# Swapping side chains on a minibinder for 2-oxoacid:ferredoxin oxidoreductase

The target is the gamma subunit of a bacterial 2-oxoacid:ferredoxin oxidoreductase, or possibly one domain of it.

Target sequence: MYQGVIMSGFGGQGIISAGILLAYAGMTDGKYVTFFPAYGAEMRGGTANCSVVISSEEIASPVVAYPDTLVVMNEPSLARFEASVRKGGLFLINSSLVAGKPKREDVKVQYIQANEIAEKMGTTKIANMVMIGAYSKLTGALSFEGLKKSLQKVFPRASQEIIDLDSEALKKGMEAV

Its site combines a largely hydrophobic helical surface, including Ile16, Ile20, Tyr24 and Met27, with a strand running from Tyr32 to Tyr39. Nearby loops supply Glu58, Ile59 and Pro62.

The starting minibinder has 69 residues: RQELAKKLFELAVEFYEKTGAFIFFEADPGDRLYLYIDDEDYEFDFTDDSVSDEEIIEEFKEVLERFLN

Computed backbone of the complex, before any changes:
């Protein structure tokens, strides 16, 4: 198994935290991982992106040049990264915030109203966890149990109530696809 | 070894959150870890029994601290 993913959106949408969770959960499952977050001037523009590889085998290429999955949390991210997704790859799009669709016809597209799902649970701040749950279900890169076990480490200052909310958001994302 | 890799990852994340610097982290569970910061790369070998987990953690911290000064 080999899964390269880019998750991208605005700052404050938990993009980097989601990438941290993916990498940590991958290591929890004994997988090879890479983690490459946005840096420098890109972060100052109010944008965020993160590249993660999760693999059962040694990773030959250190760069996610052609992701298997793009997780899109805003319109600019779709425009920026859509050309890089491999043929037959997956677009996972938060349709609560993204009205556009890929111009690609050689890809799979899944829309999730992640902010609506999150708001019914009490806060839109967990929309990133909804998207990660959907990602896990669609790709099989990670298990729910591996993600759940990793939450406290990734969010060490979070209360148990918040950890339980994140866990439920992951589950709701899995159920939405 | 998974626990060591995850501990080093936690340190790299903390560094990234403080600095916003270019980092690239790669873990081969049970074997080794690569850390790239800006133009420099570092390798940490998990298979050398003469080096303790604590020594590896300290070496990793020293690498990170070079970029905080």
């Amino acid at each position: 198994m080999y899964q390269g993913v880019i998750m991208s959106g605005f700052g404050g949408q938990g993009i980097i935290s989601a990438g941290i969770l993916l990498a940590y959960a991958g290591m929890t499952d004994g997988k090879y991982v890479t983690f490459f977050p946005a840096y420098g001037a890109e972060m100052r523009g109010g944008t965020a992106n993160c590249s993660v590889v999760i693999s059962s085998e040694e990773i030959a290429s250190p760069v996610v040049a052609y992701p298997d999955t793009l997780v899109v949390m805003n319109e600019p991210s779709l425009a920026r990264f859509e050309a890089s997704v491999r043929k037959g790859g997956l677009f996972l799009i938060n349709s609560s915030l993204v009205a556009g669709k890929p111009k690609r016809e050689d890809v799979k597209v899944q829309y999730i109203q992640a902010n609506e799902i999150a708001e019914k649970m009490g806060t839109t701040k967990i929309a990133n966890m909804v998207m990660i749950g959907a990602y896990s279900k669609l790709t099989g890169a990670l298990s729910f149990e591996g993600l759940k076990k990793s939450l406290q480490k990734v969010f060490p200052r979070a209360s148990q109530e918040i950890i339980d909310l994140d866990s439920e958001a992951l589950k709701k994302g899995m159920e939405a696809v | 070894r998974q626990e060591l890799a995850k501990k080093l990852f936690e340190l790299a994340v903390e560094f990234y959150e403080k600095t916003g610097a270019f980092i690239f982290f790669e873990a081969d569970p049970g074997d080794r870890l690569y850390l790239y910061i800006d133009d420099e790369d570092y390798e940490f070998d998990f298979t050398d029994d003469s080096v303790s987990d604590e020594e590896i953690i300290e070496e990793f911290k020293e690498v990170l601290e070079r970029f905080l000064n």

The binder's first helix lays Lys6, Phe9, Val13 and Tyr16 along the helical surface. Its first strand pairs with the target's, through backbone hydrogen bonds from Phe25 and Ala27 to target Phe35 and Val33.

All structures and outcomes here come from computation, not experiment. Each mutant is built from and compared with the current lead, initially the starting design. Residues are the binder's unless marked as the target's.

## Gln2→Met, Phe22→Glu, Phe24→Ile

These swaps leave predicted binding essentially unchanged and are not kept. Met2, in the first helix, settles against target Met27 and Thr28. Loop residue 22, however, loses target Tyr39, and strand residue 24 loses target Thr34, so gains and losses may cancel.

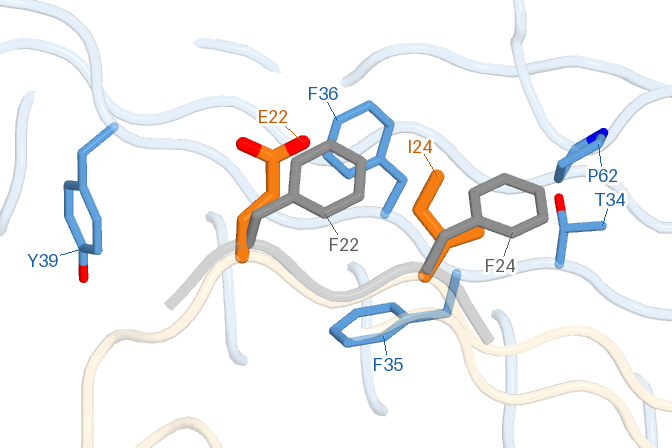
Phe24→Ile and Phe22→Glu near target Thr34, Phe36 and Tyr39, with old side chains gray, new ones orange and target residues blue. These views use one predicted model apiece and draw its polar contacts as dashes; the text follows the consensus of the predictions, so the two can differ.

## Tyr16→Val, Phe22→Ile, Glu26→Trp

Predicted affinity falls sharply, and no reliable complex emerges. The mutant removes two rings that covered target Phe36 through Tyr39 and adds a bulky one beside target Thr34. Either change could be responsible.

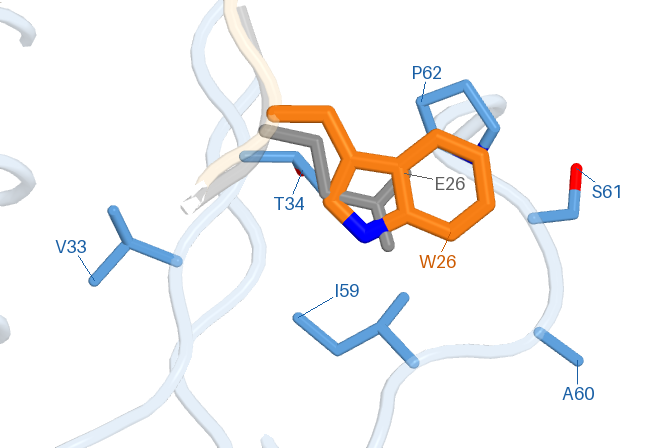
Glu26→Trp beside target Thr34, Ile59 and Pro62.

## Gly20→Asp, Glu26→Lys, Asp28→Leu

Predicted binding is greatly reduced, leaving the binder's placement uncertain. Loop residue Gly20 had a backbone hydrogen bond to target Gly40, which may need glycine's freedom of shape. Leucine also cannot reproduce Asp28's hydrogen bond to target Tyr32.

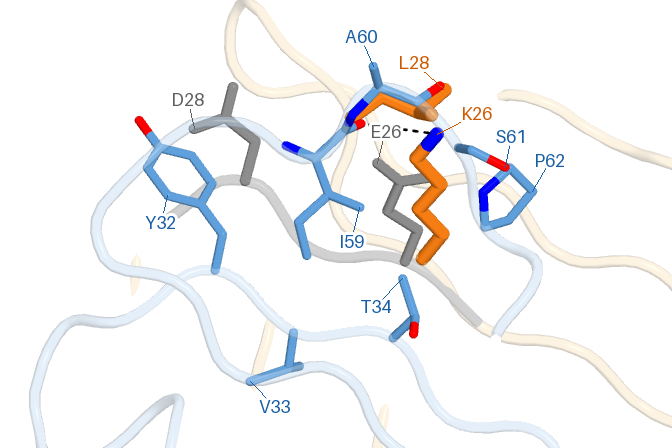
Glu26→Lys and Asp28→Leu along target Tyr32, Val33 and Thr34.

## Phe9→Trp

This single swap brings a large fall in predicted affinity. Phe9 nestles among target Ile20, Ala23, Tyr24, Met27 and Phe35. The mutant has no dependable bound structure, suggesting that tryptophan is too large for this hydrophobic pocket.

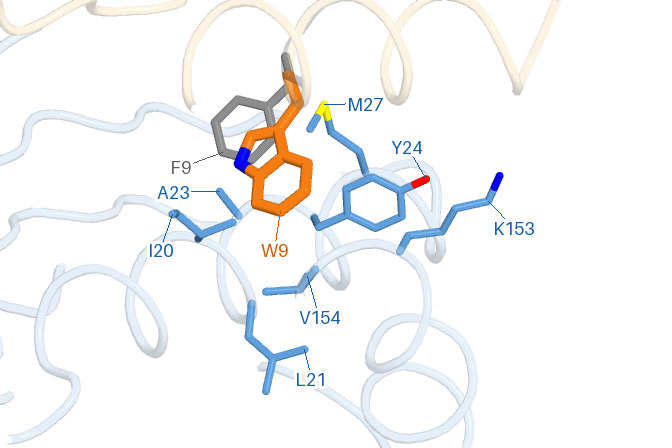
Phe9→Trp laid onto the current lead's pose, among target Ile20, Ala23, Tyr24 and Met27.

## Val13→Trp, Phe24→Val, Pro29→Met

Predicted affinity drops steeply, and the binder cannot be placed with confidence. Tryptophan may crowd target Ile20, where valine fitted. The other swaps shrink a strand contact and replace a rigid loop residue resting on target Lys31 and Tyr32.

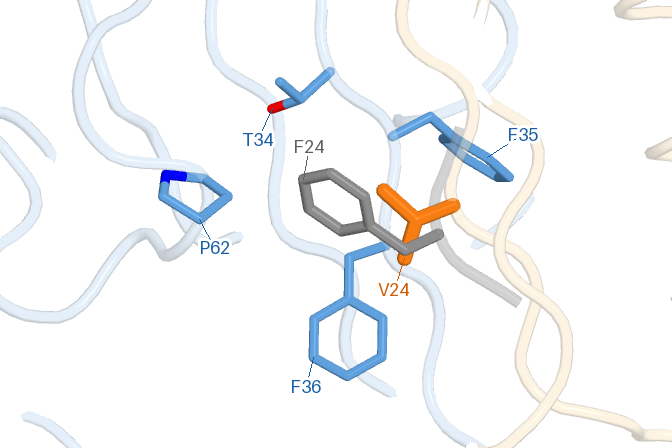
Phe24→Val laid onto the current lead's pose, near target Thr34, Phe36 and Pro62.

## Gln2→Met, Ile23→Leu, Asp28→His

Predicted binding is improved, and this mutant becomes the current lead. Met2 packs against target Met27 and Thr28, which glutamine only grazed. His28 gives up a hydrogen bond but lies against target Tyr32 and Glu58, plausibly relieving repulsion between two acids.

Leu23 touches the target strand more lightly, while Tyr16 trades target Ile16 and Ala38 for Tyr39. No one swap can take the credit.

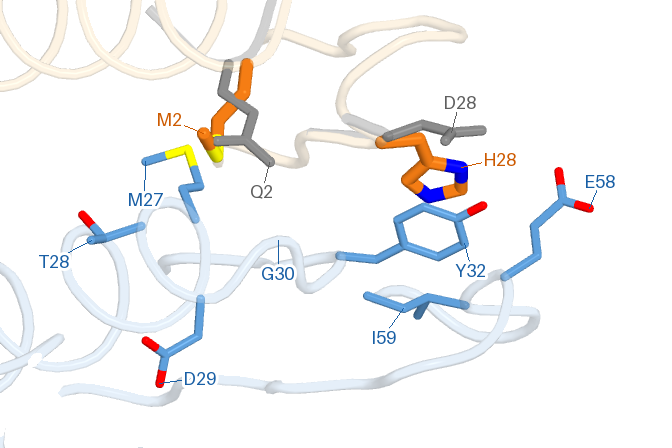
Gln2→Met and Asp28→His with target Met27, Thr28, Tyr32 and Glu58.

## Ala27→Gly

Removing one methyl group greatly reduces predicted binding. The backbone hydrogen bond to target Val33 survives, but Met2 loses target Met27 and Lys6 loses its bond to target Thr28. Glycine's flexibility may loosen the strand and shift the helix.

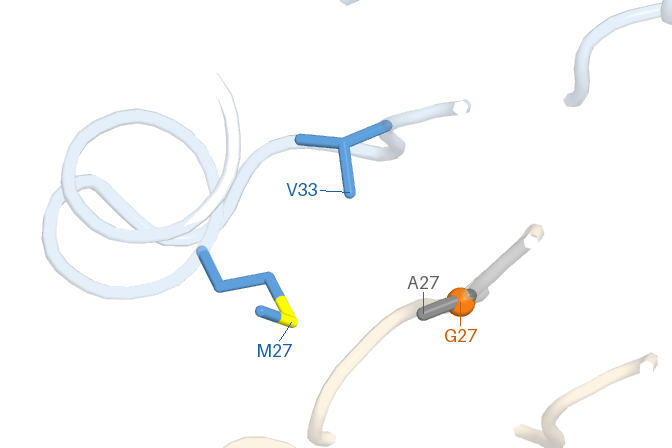
Ala27→Gly beside target Met27 and Val33.

## Lys6→Tyr, Tyr16→Gln, Ala27→Gly

Predicted affinity falls far below the current lead's, with no trustworthy arrangement to inspect. Gly27 was already costly alone, so the two helix swaps cannot be judged separately.

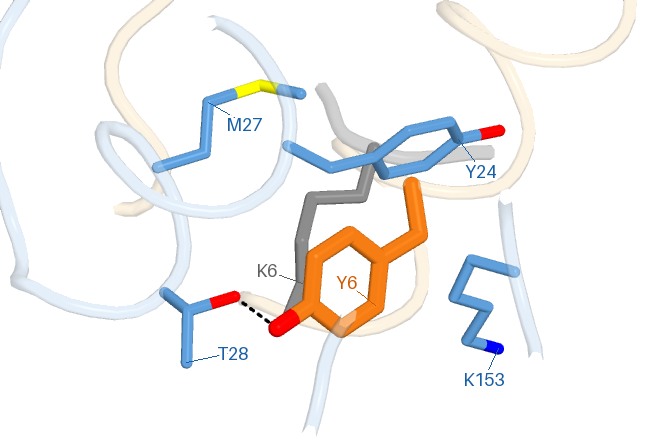
Lys6→Tyr near target Tyr24, Met27, Thr28 and Lys153.

## His28→Val

With valine here, predicted binding is much reduced. Val28 still meets target Tyr32 but no longer reaches target Glu58. A polar ring probably suits this partly aromatic, partly acidic spot better than a short hydrocarbon.

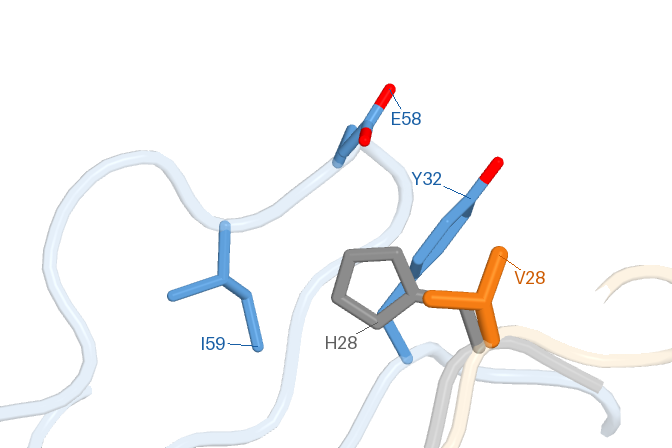
His28→Val beside target Tyr32, Glu58 and Ile59.

## Tyr16→Phe, Leu23→Val, Glu26→Phe

The result is a large drop in predicted affinity. Phe16 adds contact with target Ile16 and Phe26 with target Ile59, while Val23 stays marginal and Met2 loses target Thr28. These contacts do not explain the size of the drop.

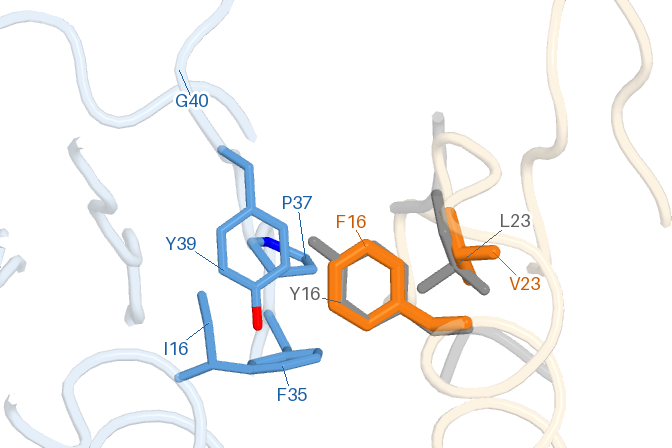
Tyr16→Phe and Leu23→Val near target Ile16, Phe35, Pro37 and Tyr39.

## Ala5→Ile, Glu26→Leu, Ala27→Val

Predicted binding is severely reduced, and no convincing complex forms. All three swaps add hydrophobicity. Valine may crowd the strand pairing at target Val33, though its effect is not isolated.

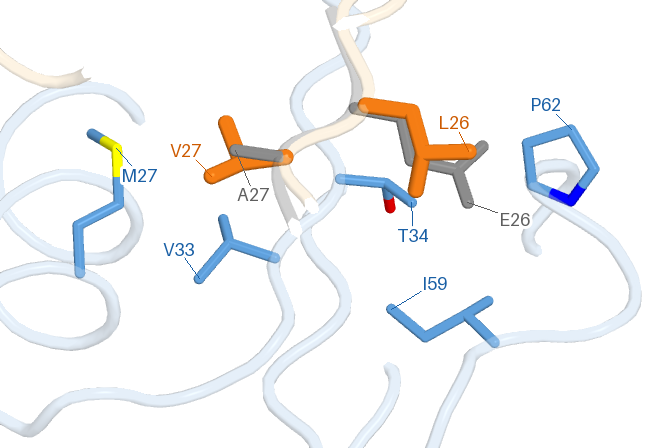
Ala27→Val and Glu26→Leu by target Met27, Val33 and Thr34.

## Tyr16→Arg, Phe24→Val, Arg32→Phe

Predicted affinity falls. Arg16 keeps target Pro37 but loses Tyr39, and Val24 loses target Thr34. Position 32, on the second strand, has no steady target contact before or after, so thinner packing at the other two is a plausible cause.

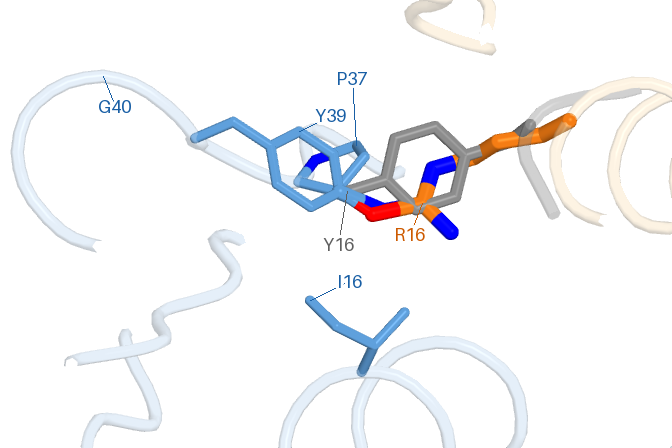
Tyr16→Arg near target Ile16, Pro37 and Tyr39.

## Phe22→Ile, Leu23→Met, His28→Val

This combination reduces predicted binding substantially. Ile22 loses the ring's contact with target Phe36, and Met23 only brushes the target. Val28 again misses target Glu58 and could account for the fall by itself.

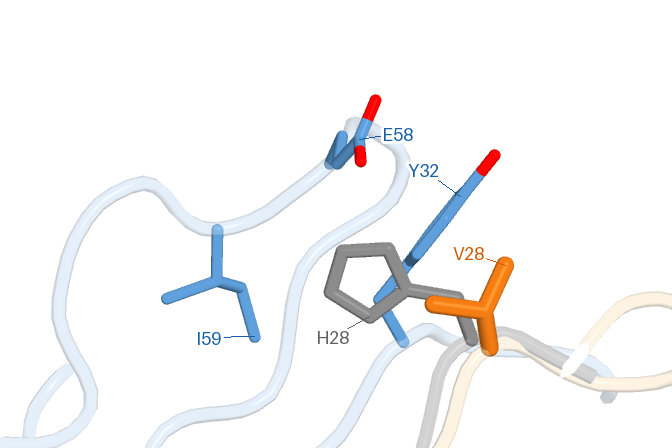
His28→Val with target Tyr32, Glu58 and Ile59.

## Phe24→Ile

Predicted affinity rises, and Ile24 joins the current lead. It keeps target Phe36 and Pro62 while giving up Thr34. Binder Tyr36, on the second strand, now reaches target Pro62, although Met2 loses its packing.

Isoleucine favors strands, and its smaller size may admit that tyrosine. The first mutant also carried this swap, but its companions or background may have masked the benefit.

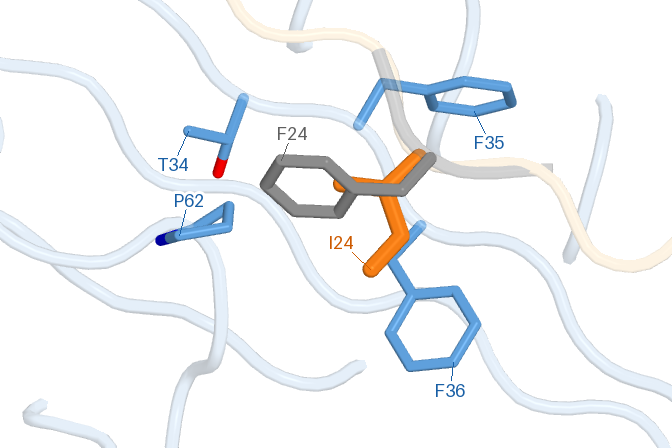
Phe24→Ile among target Thr34, Phe36 and Pro62.

## Lys6→Gln, Tyr16→Phe, Ala27→Gly

Predicted binding is strongly reduced, although all three positions keep their contacts. Gly27 is the likeliest cause, given its effect alone. Binder Asp31 also approaches target Glu58, bringing like charges together.

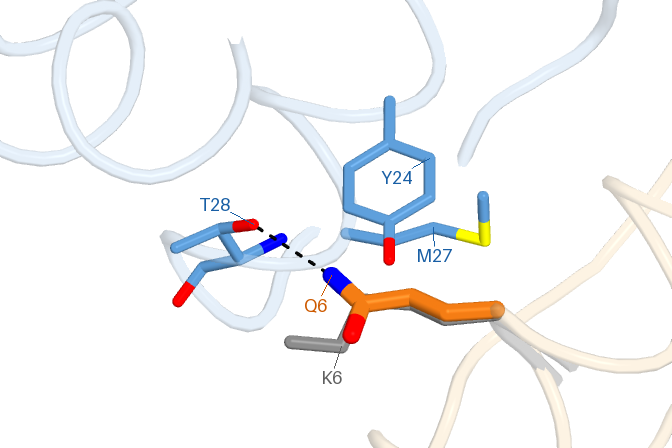
Lys6→Gln beside target Tyr24, Met27 and Thr28.

## Ala5→Val, Lys6→Arg, Glu10→Gln

These helix swaps lower predicted affinity. Val5 remains peripheral, Arg6 loses target Met27 and the hydrogen bond to target Thr28, and Gln10 loses the bond to target Tyr24. Those losses may contribute, as may Asp31 again nearing target Glu58.

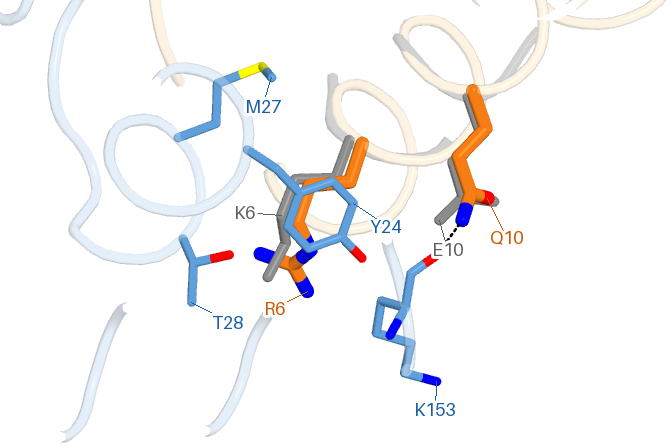
Lys6→Arg and Glu10→Gln near target Tyr24, Thr28 and Lys153.

## Ala5→Gln, Lys6→Asn, Tyr16→Trp

Predicted binding is improved, and all three swaps enter the current lead. Trp16 keeps target Pro37 and Tyr39 and adds Ile16 and Ala38. Asn6 meets target Tyr24 and Lys153, while Gln5 hardly touches the target.

The hydrogen bonds to target Thr28 and Tyr24 disappear, as does His28's contact with target Glu58. Tryptophan's broad ring may outweigh these losses, but it is not tested alone.

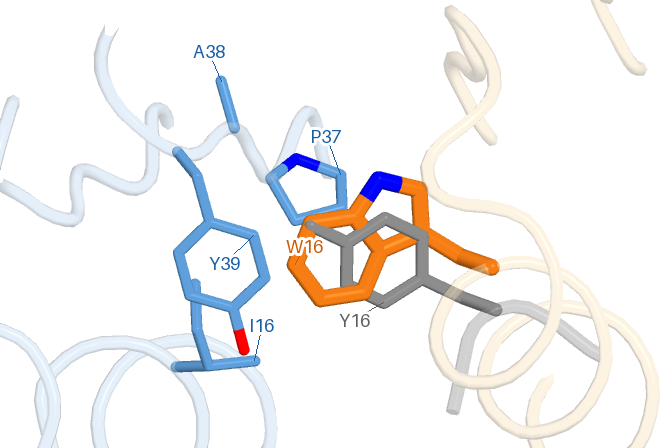
Tyr16→Trp against target Ile16, Pro37, Ala38 and Tyr39.

## Asn6→Lys

Restoring lysine leaves predicted binding about the same, so Asn6 stays. Lys6 regains target Met27 and the hydrogen bond to target Thr28 without evident benefit. The preceding gain therefore probably comes from Trp16 or Gln5, with the contacts pointing to Trp16.

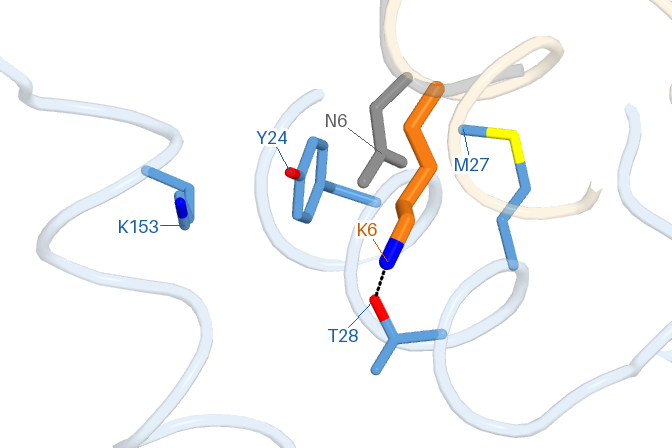
Asn6→Lys near target Tyr24, Met27, Thr28 and Lys153.

## The final design and what this target wants

The best design carries Gln2→Met, Ala5→Gln, Lys6→Asn, Tyr16→Trp, Ile23→Leu, Phe24→Ile and Asp28→His. Its predicted binding is greatly improved over the start, and its interface is modelled with confidence.

Final sequence: RMELQNKLFELAVEFWEKTGAFLIFEAHPGDRLYLYIDDEDYEFDFTDDSVSDEEIIEEFKEVLERFLN

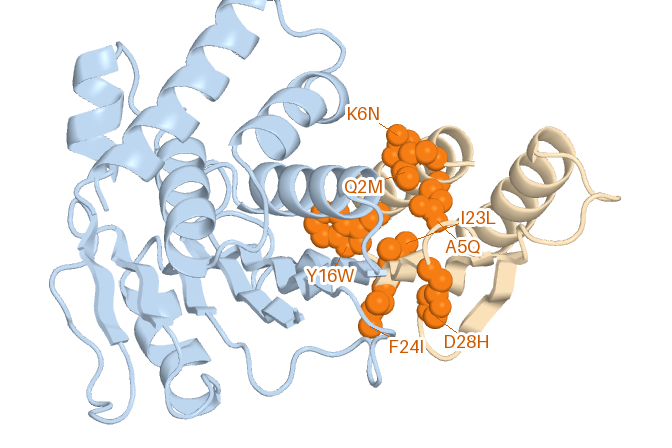
The final complex, with the target pale blue, the binder pale orange and side chains that differ from the start as orange spheres.

On the helix, the predictions favor Phe9 in the hydrophobic pocket, compact Val13 against target Ile20, and probably a broad tryptophan at 16. Position 6 accepts either asparagine or lysine.

Along the strand, they favor backbone pairing through Phe25 and Ala27, isoleucine at 24 over target Phe36 and Pro62, and histidine at 28 beside target Tyr32. Phe22 and Glu26 seem worth keeping, though they change only alongside other swaps.

The clearest things to avoid are tryptophan at 9, glycine at 27 and valine at 28, each of which alone sharply lowers predicted affinity. Extra hydrophobic contact is no guarantee of a gain, since side-chain size and backbone stability appear to matter too.